A phenylalanine projects from a loop of the target, a bacterial universal stress protein, close to a helix bearing both aromatic and charged side chains. The starting binder, a 65-residue minibinder, laid two helices across this site. Every structure and change in binding described here was computed, and none was measured.

Target sequence: MIEINKILIPTDFSETAQAATQYAVELAKKFDAKLHLLHVIEDPVVYMPMFESYALPPKEDFENFAETRLENWILDEDKEGLTIETEWVHGNPFVDILKCAKREDADLIVVGTHGRSFTAHLLLGSVAEKVVRKAKCPVLTVRPQGHQFIHPGMADDE

Starting binder: NRFRKEMRRIFRQFRELFDFMPKMFGRARRNNASPRSILAAIFFFLRELRPILPDLFHLLREERQ

Each mutant was compared with the parent, the best design up to that point. All edits were in the binder.

## Mutant 1

Leu17Tyr/Phe20Val scored far below the parent. Binder Phe20 had rested against target Asp61 and Phe65, with Leu17 grazing Phe65, but the mutant could not be placed reliably. Valine may have left a gap, or tyrosine crowded its neighbours.

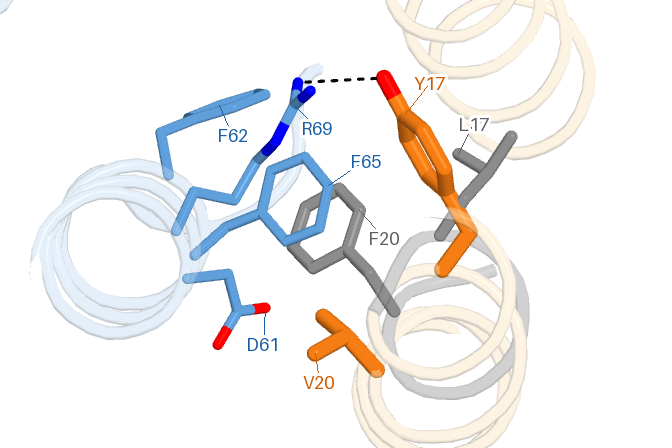
Phe20Val and Leu17Tyr near target Asp61, Phe65 and Arg69, with old side chains gray, new ones orange and target residues blue. Throughout, dashed lines are the polar contacts of just the one model drawn; the text follows the consensus of the predictions, so the two can differ.

## Mutant 2

Pro51Met strengthened the modelled interaction and was carried forward. Proline had only brushed target Ser14 and Arg116, whereas methionine lay against Arg116. Its flexible chain probably suited the arginine's hydrocarbon stem, and removing proline may also have steadied the second helix.

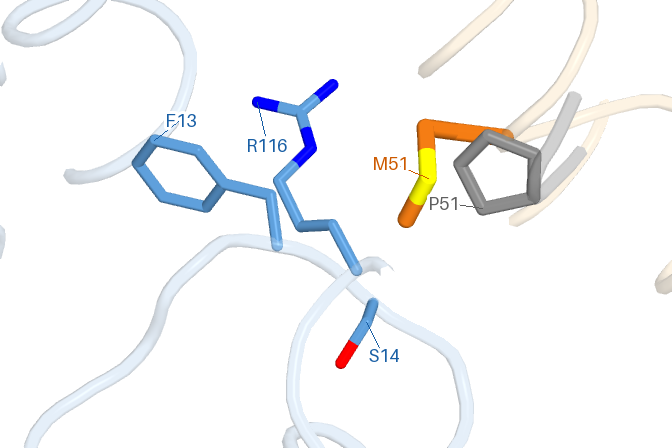
Pro51Met beside target Phe13, Ser14 and Arg116.

## Mutant 3

Glu48His was predicted to destabilize the complex severely, leaving no dependable pose. The glutamate had touched target Phe65 and formed salt bridges with Arg69 and Arg116. A largely neutral histidine presumably could not balance these neighbouring positive charges.

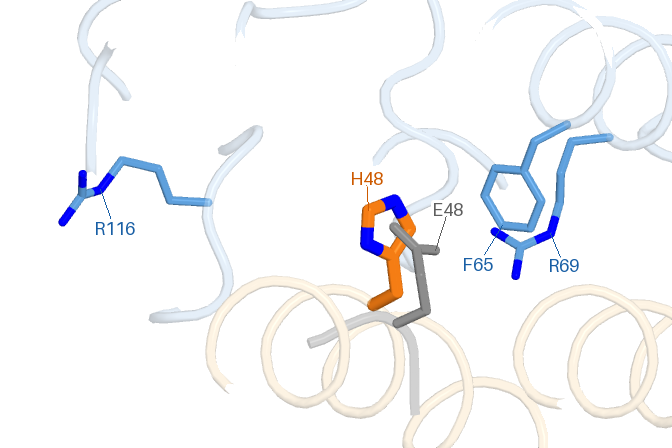
Glu48His among target Phe65, Arg69 and Arg116.

## Mutant 4

By the model, Leu17Phe/Ile52Arg was far less likely to bind, and its placement was uncertain. Binder Leu17 had contacted target Phe65, and Ile52 had skirted Arg69. A bulkier ring at 17 or an added positive charge near Arg69 could each have been responsible.

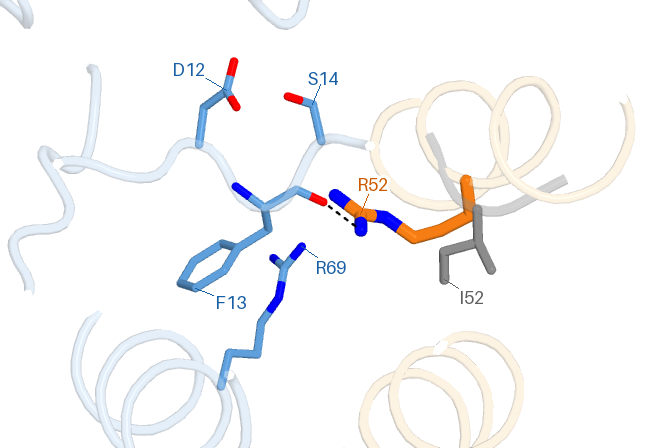
Ile52Arg near target Phe13, Ser14 and Arg69.

## Mutant 5

With Arg12Asp, the modelled interaction got weaker. Arginine had leaned on target Asn72 and hydrogen-bonded to its backbone; aspartate kept no lasting contact, and the binder shifted. A short, negative side chain probably suited this spot poorly, with target Asp76 nearby.

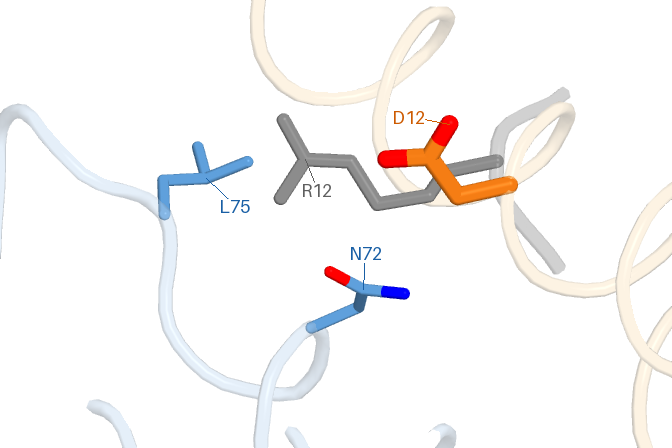
Arg12Asp beside target Asn72 and Leu75.

## Mutant 6

Arg12Gln scored level with the parent and was not kept. Glutamine lost the backbone hydrogen bond but still lay against target Asn72. Set beside the aspartate result, this suggested that reach, or avoiding negative charge, mattered more than the bond.

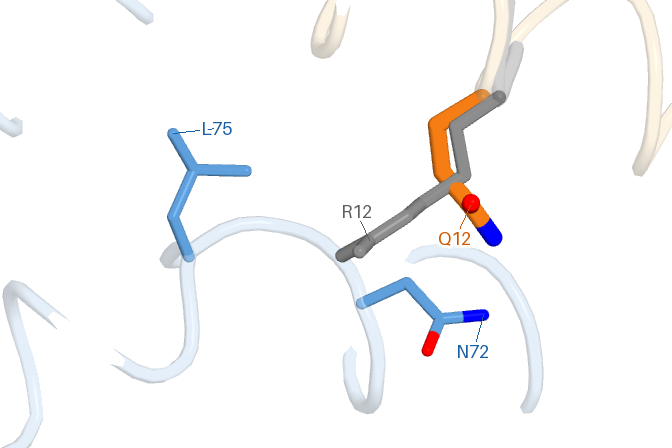
Arg12Gln next to target Asn72 and Leu75.

## Mutant 7

Lys5Arg/Glu48Gly fell far below the parent in score and gave no trustworthy pose. Binder Lys5 had touched target Leu75 and paired with Asp78, a role arginine could plausibly fill. Glycine was the likelier cause, since it removed the acid bridging target Arg69 and Arg116, as histidine had.

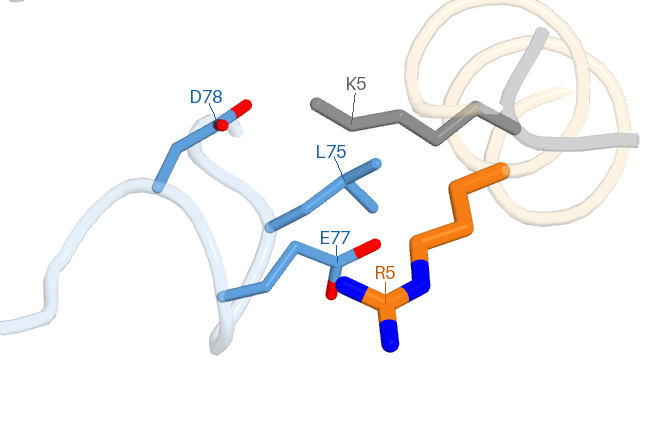
Lys5Arg, laid onto the earlier design's pose, with target Leu75, Glu77 and Asp78.

## Mutant 8

Arg50Ser/Glu63Lys was predicted to stabilize the complex and became the parent. Serine gave up the arginine's contact with target Phe118, and position 63 had no persistent contact before or after. Elsewhere, binder Gln13 regained a hydrogen bond to the backbone of target Phe13, and Glu16 settled against target Arg69. The edited residues' own contacts did not explain the gain.

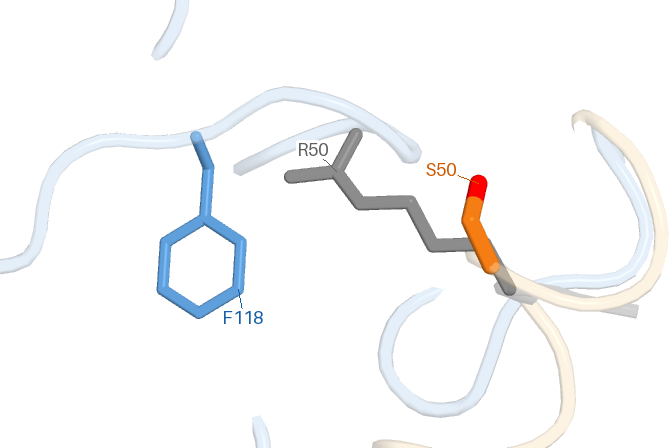
Arg50Ser beside target Phe118.

## Mutant 9

Leu17Tyr/Phe20Leu/Asn32Gln made the modelled interaction much weaker, with no reliable placement. Binder Asn32 had sat in a loop without steady contact, whereas Leu17 and Phe20 had both met target Phe65. That pair again seemed sensitive, although neither position was edited alone.

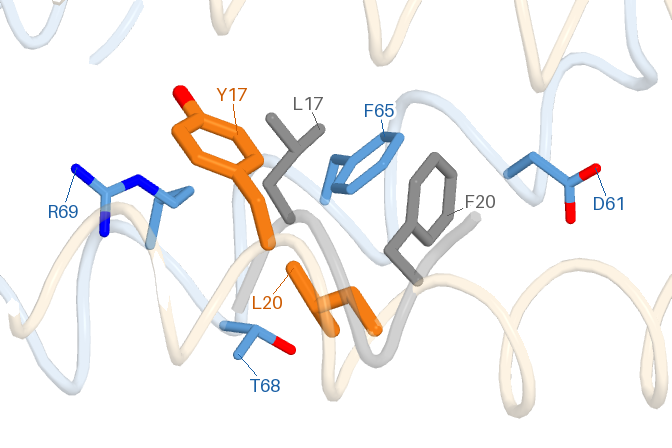
Phe20Leu and Leu17Tyr near target Asp61, Phe65, Thr68 and Arg69.

## Mutant 10

Ala40Ile/Met51Tyr scored far below the parent. Isoleucine extended alanine's contact with target Phe51, the projecting loop phenylalanine, to Met48, Leu56 and Pro57, while tyrosine remained against target Arg116. However, binder Arg36 and Phe43 both lost hold of target Met50. The extra bulk, at either position, may have disturbed the fit.

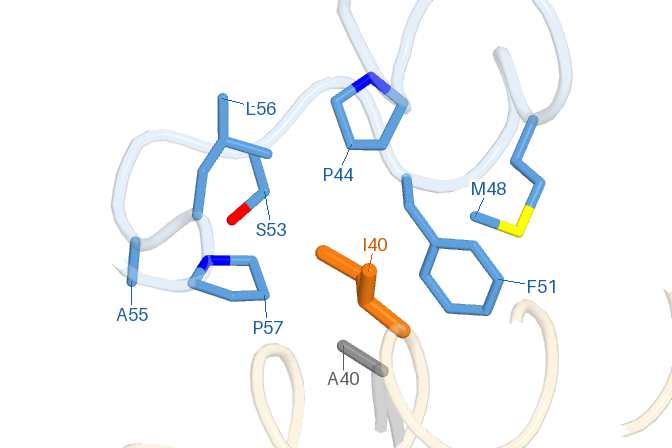
Ala40Ile among target Met48, Phe51, Leu56 and Pro57.

## Mutant 11

Glu16Asp/Ser37Thr/Asp55Glu was more likely to bind, by the model, and all three edits were retained. Asp16 lost the salt bridge to target Arg69 but kept the hydrogen bond to Asn72 and now packed against it too. Thr37 hydrogen-bonded to the backbone of target Ala55, which serine had merely touched. Glu55, like its predecessor, sat near the similarly charged target Glu15. Closer polar fitting may have helped, but no edit was isolated.

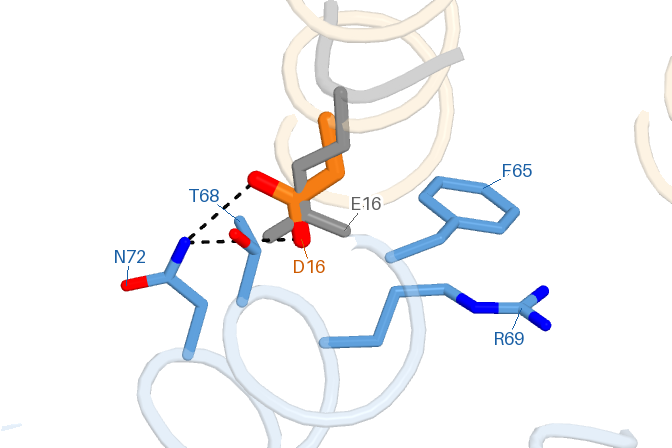
Glu16Asp with target Thr68, Arg69 and Asn72.

## Mutant 12

Ala28Leu/Arg36Gln left predicted binding essentially unchanged, and the parent stayed. Leucine brushed target Pro57, Pro58 and Asp61, which alanine had not reached. Glutamine lost the arginine's hydrogen bond to the target Met50 backbone and only skimmed Phe51, Tyr54 and Ala55. Either both changes mattered little or they cancelled.

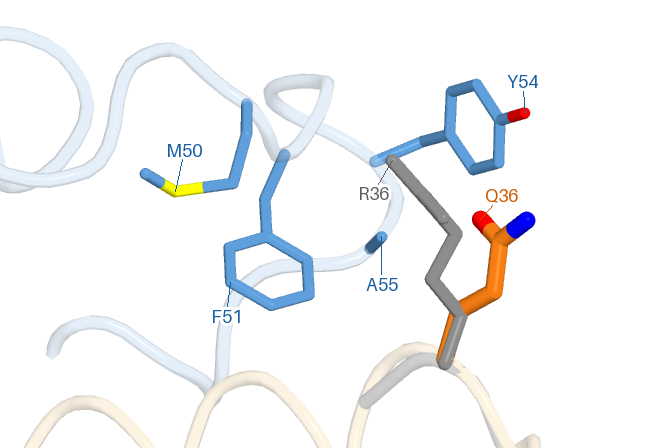
Arg36Gln near target Met50, Phe51, Tyr54 and Ala55.

## Mutant 13

Arg12Gln/Ala40Ile scored about the same as the parent and was set aside. Gln12 kept contact with target Asn72 but lost the backbone bond, the Leu75 contact and a salt bridge to Asp76. Ile40 reached beyond target Phe51 to Tyr54, Leu56 and Pro57, while binder Arg36 again released target Met50. Isoleucine's acceptance here pointed to Met51Tyr as the main liability in mutant 10, although the parents differed.

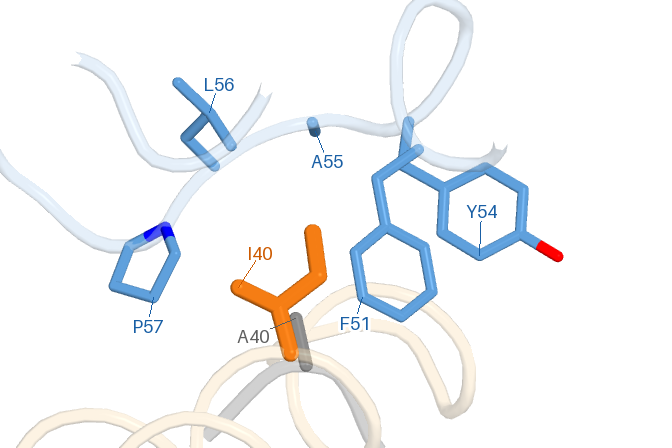
Ala40Ile against target Phe51, Tyr54, Leu56 and Pro57.

## Mutant 14

Phe44Glu drastically weakened the modelled interaction, and no convincing pose remained. The phenylalanine had nestled among target Tyr47, Met48, Phe62 and Phe65. Glutamate would both remove that packing and bury a charge in a hydrophobic pocket, which probably explained the loss.

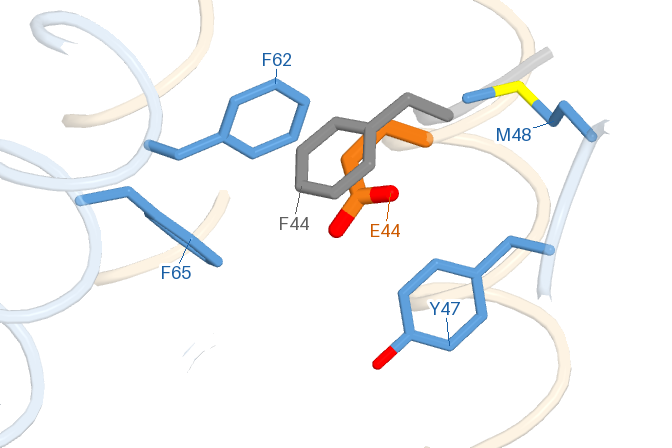
Phe44Glu among target Tyr47, Met48, Phe62 and Phe65.

## Mutant 15

Arg15Lys/Arg27Ile was predicted to destabilize the complex. Lys15 lost a marginal contact with target Asn72. Ile27 exchanged a salt bridge with target Asp61 for packing against Ala55, Leu56 and Pro57, and the binder moved. Losing a polar partner for Asp61 may have allowed that drift.

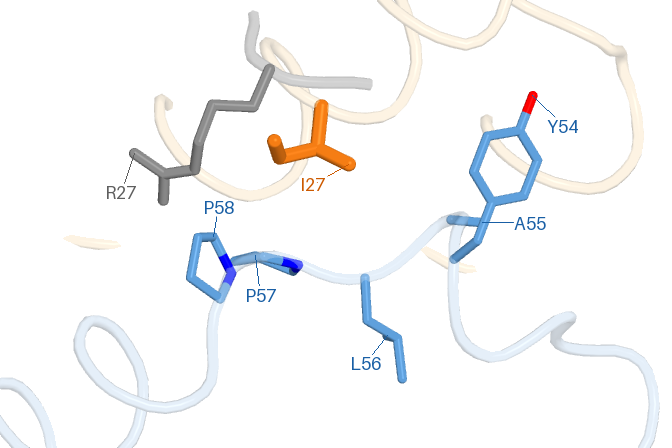
Arg27Ile, with the old binder laid onto the new pose, near target Ala55, Leu56 and Pro57.

## Mutant 16

Arg27Asn/Glu55Met scored above the parent and replaced it. Asparagine held target Asp61 through a hydrogen bond instead of a salt bridge. Methionine lost a bond to the backbone of target Glu15 but lay against Ser14 and Glu15 without the glutamate's like charge, and binder His58 also met Glu15. Relief of repulsion was a plausible contributor, though the edits were not separated.

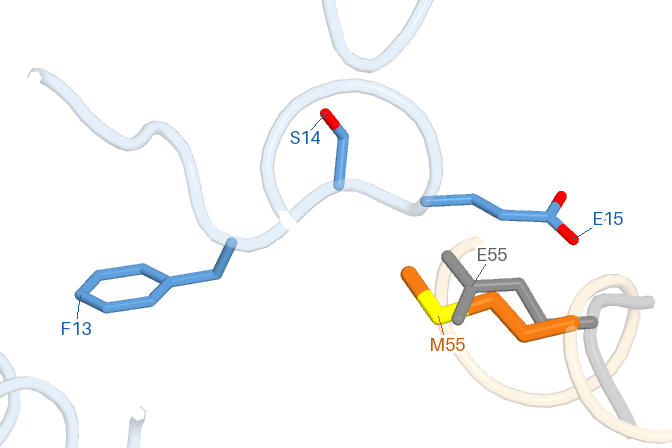
Glu55Met beside target Phe13, Ser14 and Glu15.

## Mutant 17

Met24Ile/Asn27Arg was much less likely to bind, according to the model. Isoleucine kept methionine's contacts with target Pro57 and Asp61 but missed Phe62, while arginine restored the salt bridge to Asp61 and touched Pro58. Because earlier parents had accommodated Arg27, the shorter, branched Ile24 was the stronger suspect.

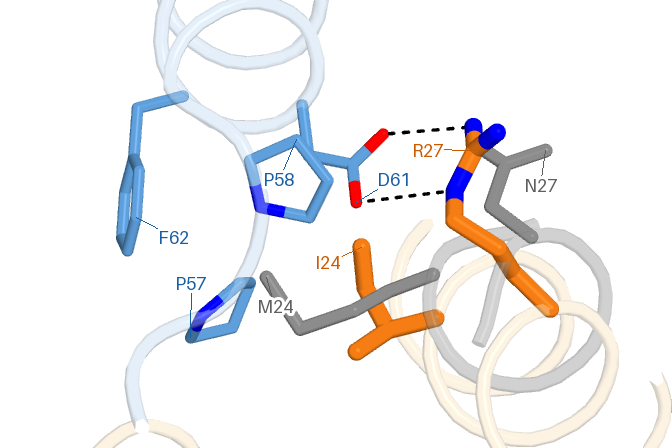
Met24Ile and Asn27Arg near target Pro57, Pro58, Asp61 and Phe62.

## What the target favored

Mutant 16 was the best design overall, scoring far above the start with a confidently predicted interface. It carried Glu16Asp/Arg27Asn/Ser37Thr/Arg50Ser/Pro51Met/Asp55Met/Glu63Lys.

Final binder: NRFRKEMRRIFRQFRDLFDFMPKMFGNARRNNASPRTILAAIFFFLRELSMILPMLFHLLREKRQ

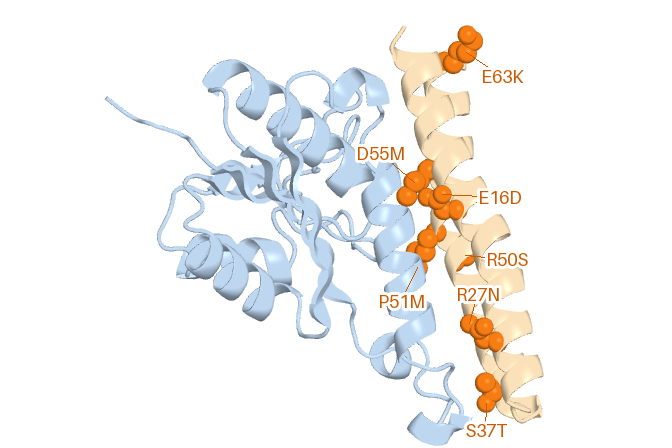
The final complex, with the target pale blue, the binder pale orange and side chains that differ from the start as orange spheres.

The predictions favored a hydrophobic centre with well-matched polar edges. Single edits gave the clearest evidence, supporting binder Phe44 in the pocket by target Phe62 and Phe65, an acid at binder 48 between target Arg69 and Arg116, and flexible methionine at binder 51. Combined edits suggested keeping binder Leu17, Phe20 and Met24 along target Pro57 to Phe65. Binder Leu39 and Phe43, which covered target Phe51, were never varied.

At the edges, the model preferred a long basic or neutral polar residue at binder 12 and, less certainly, a hydrogen-bond donor at 27 for target Asp61 and an uncharged residue at 55 beside target Glu15. It disfavored charge at binder 44, loss of the acid at 48 and aspartate at 12, and probably also aromatic rings at 17 or 51 and shorter side chains at 20 or 24.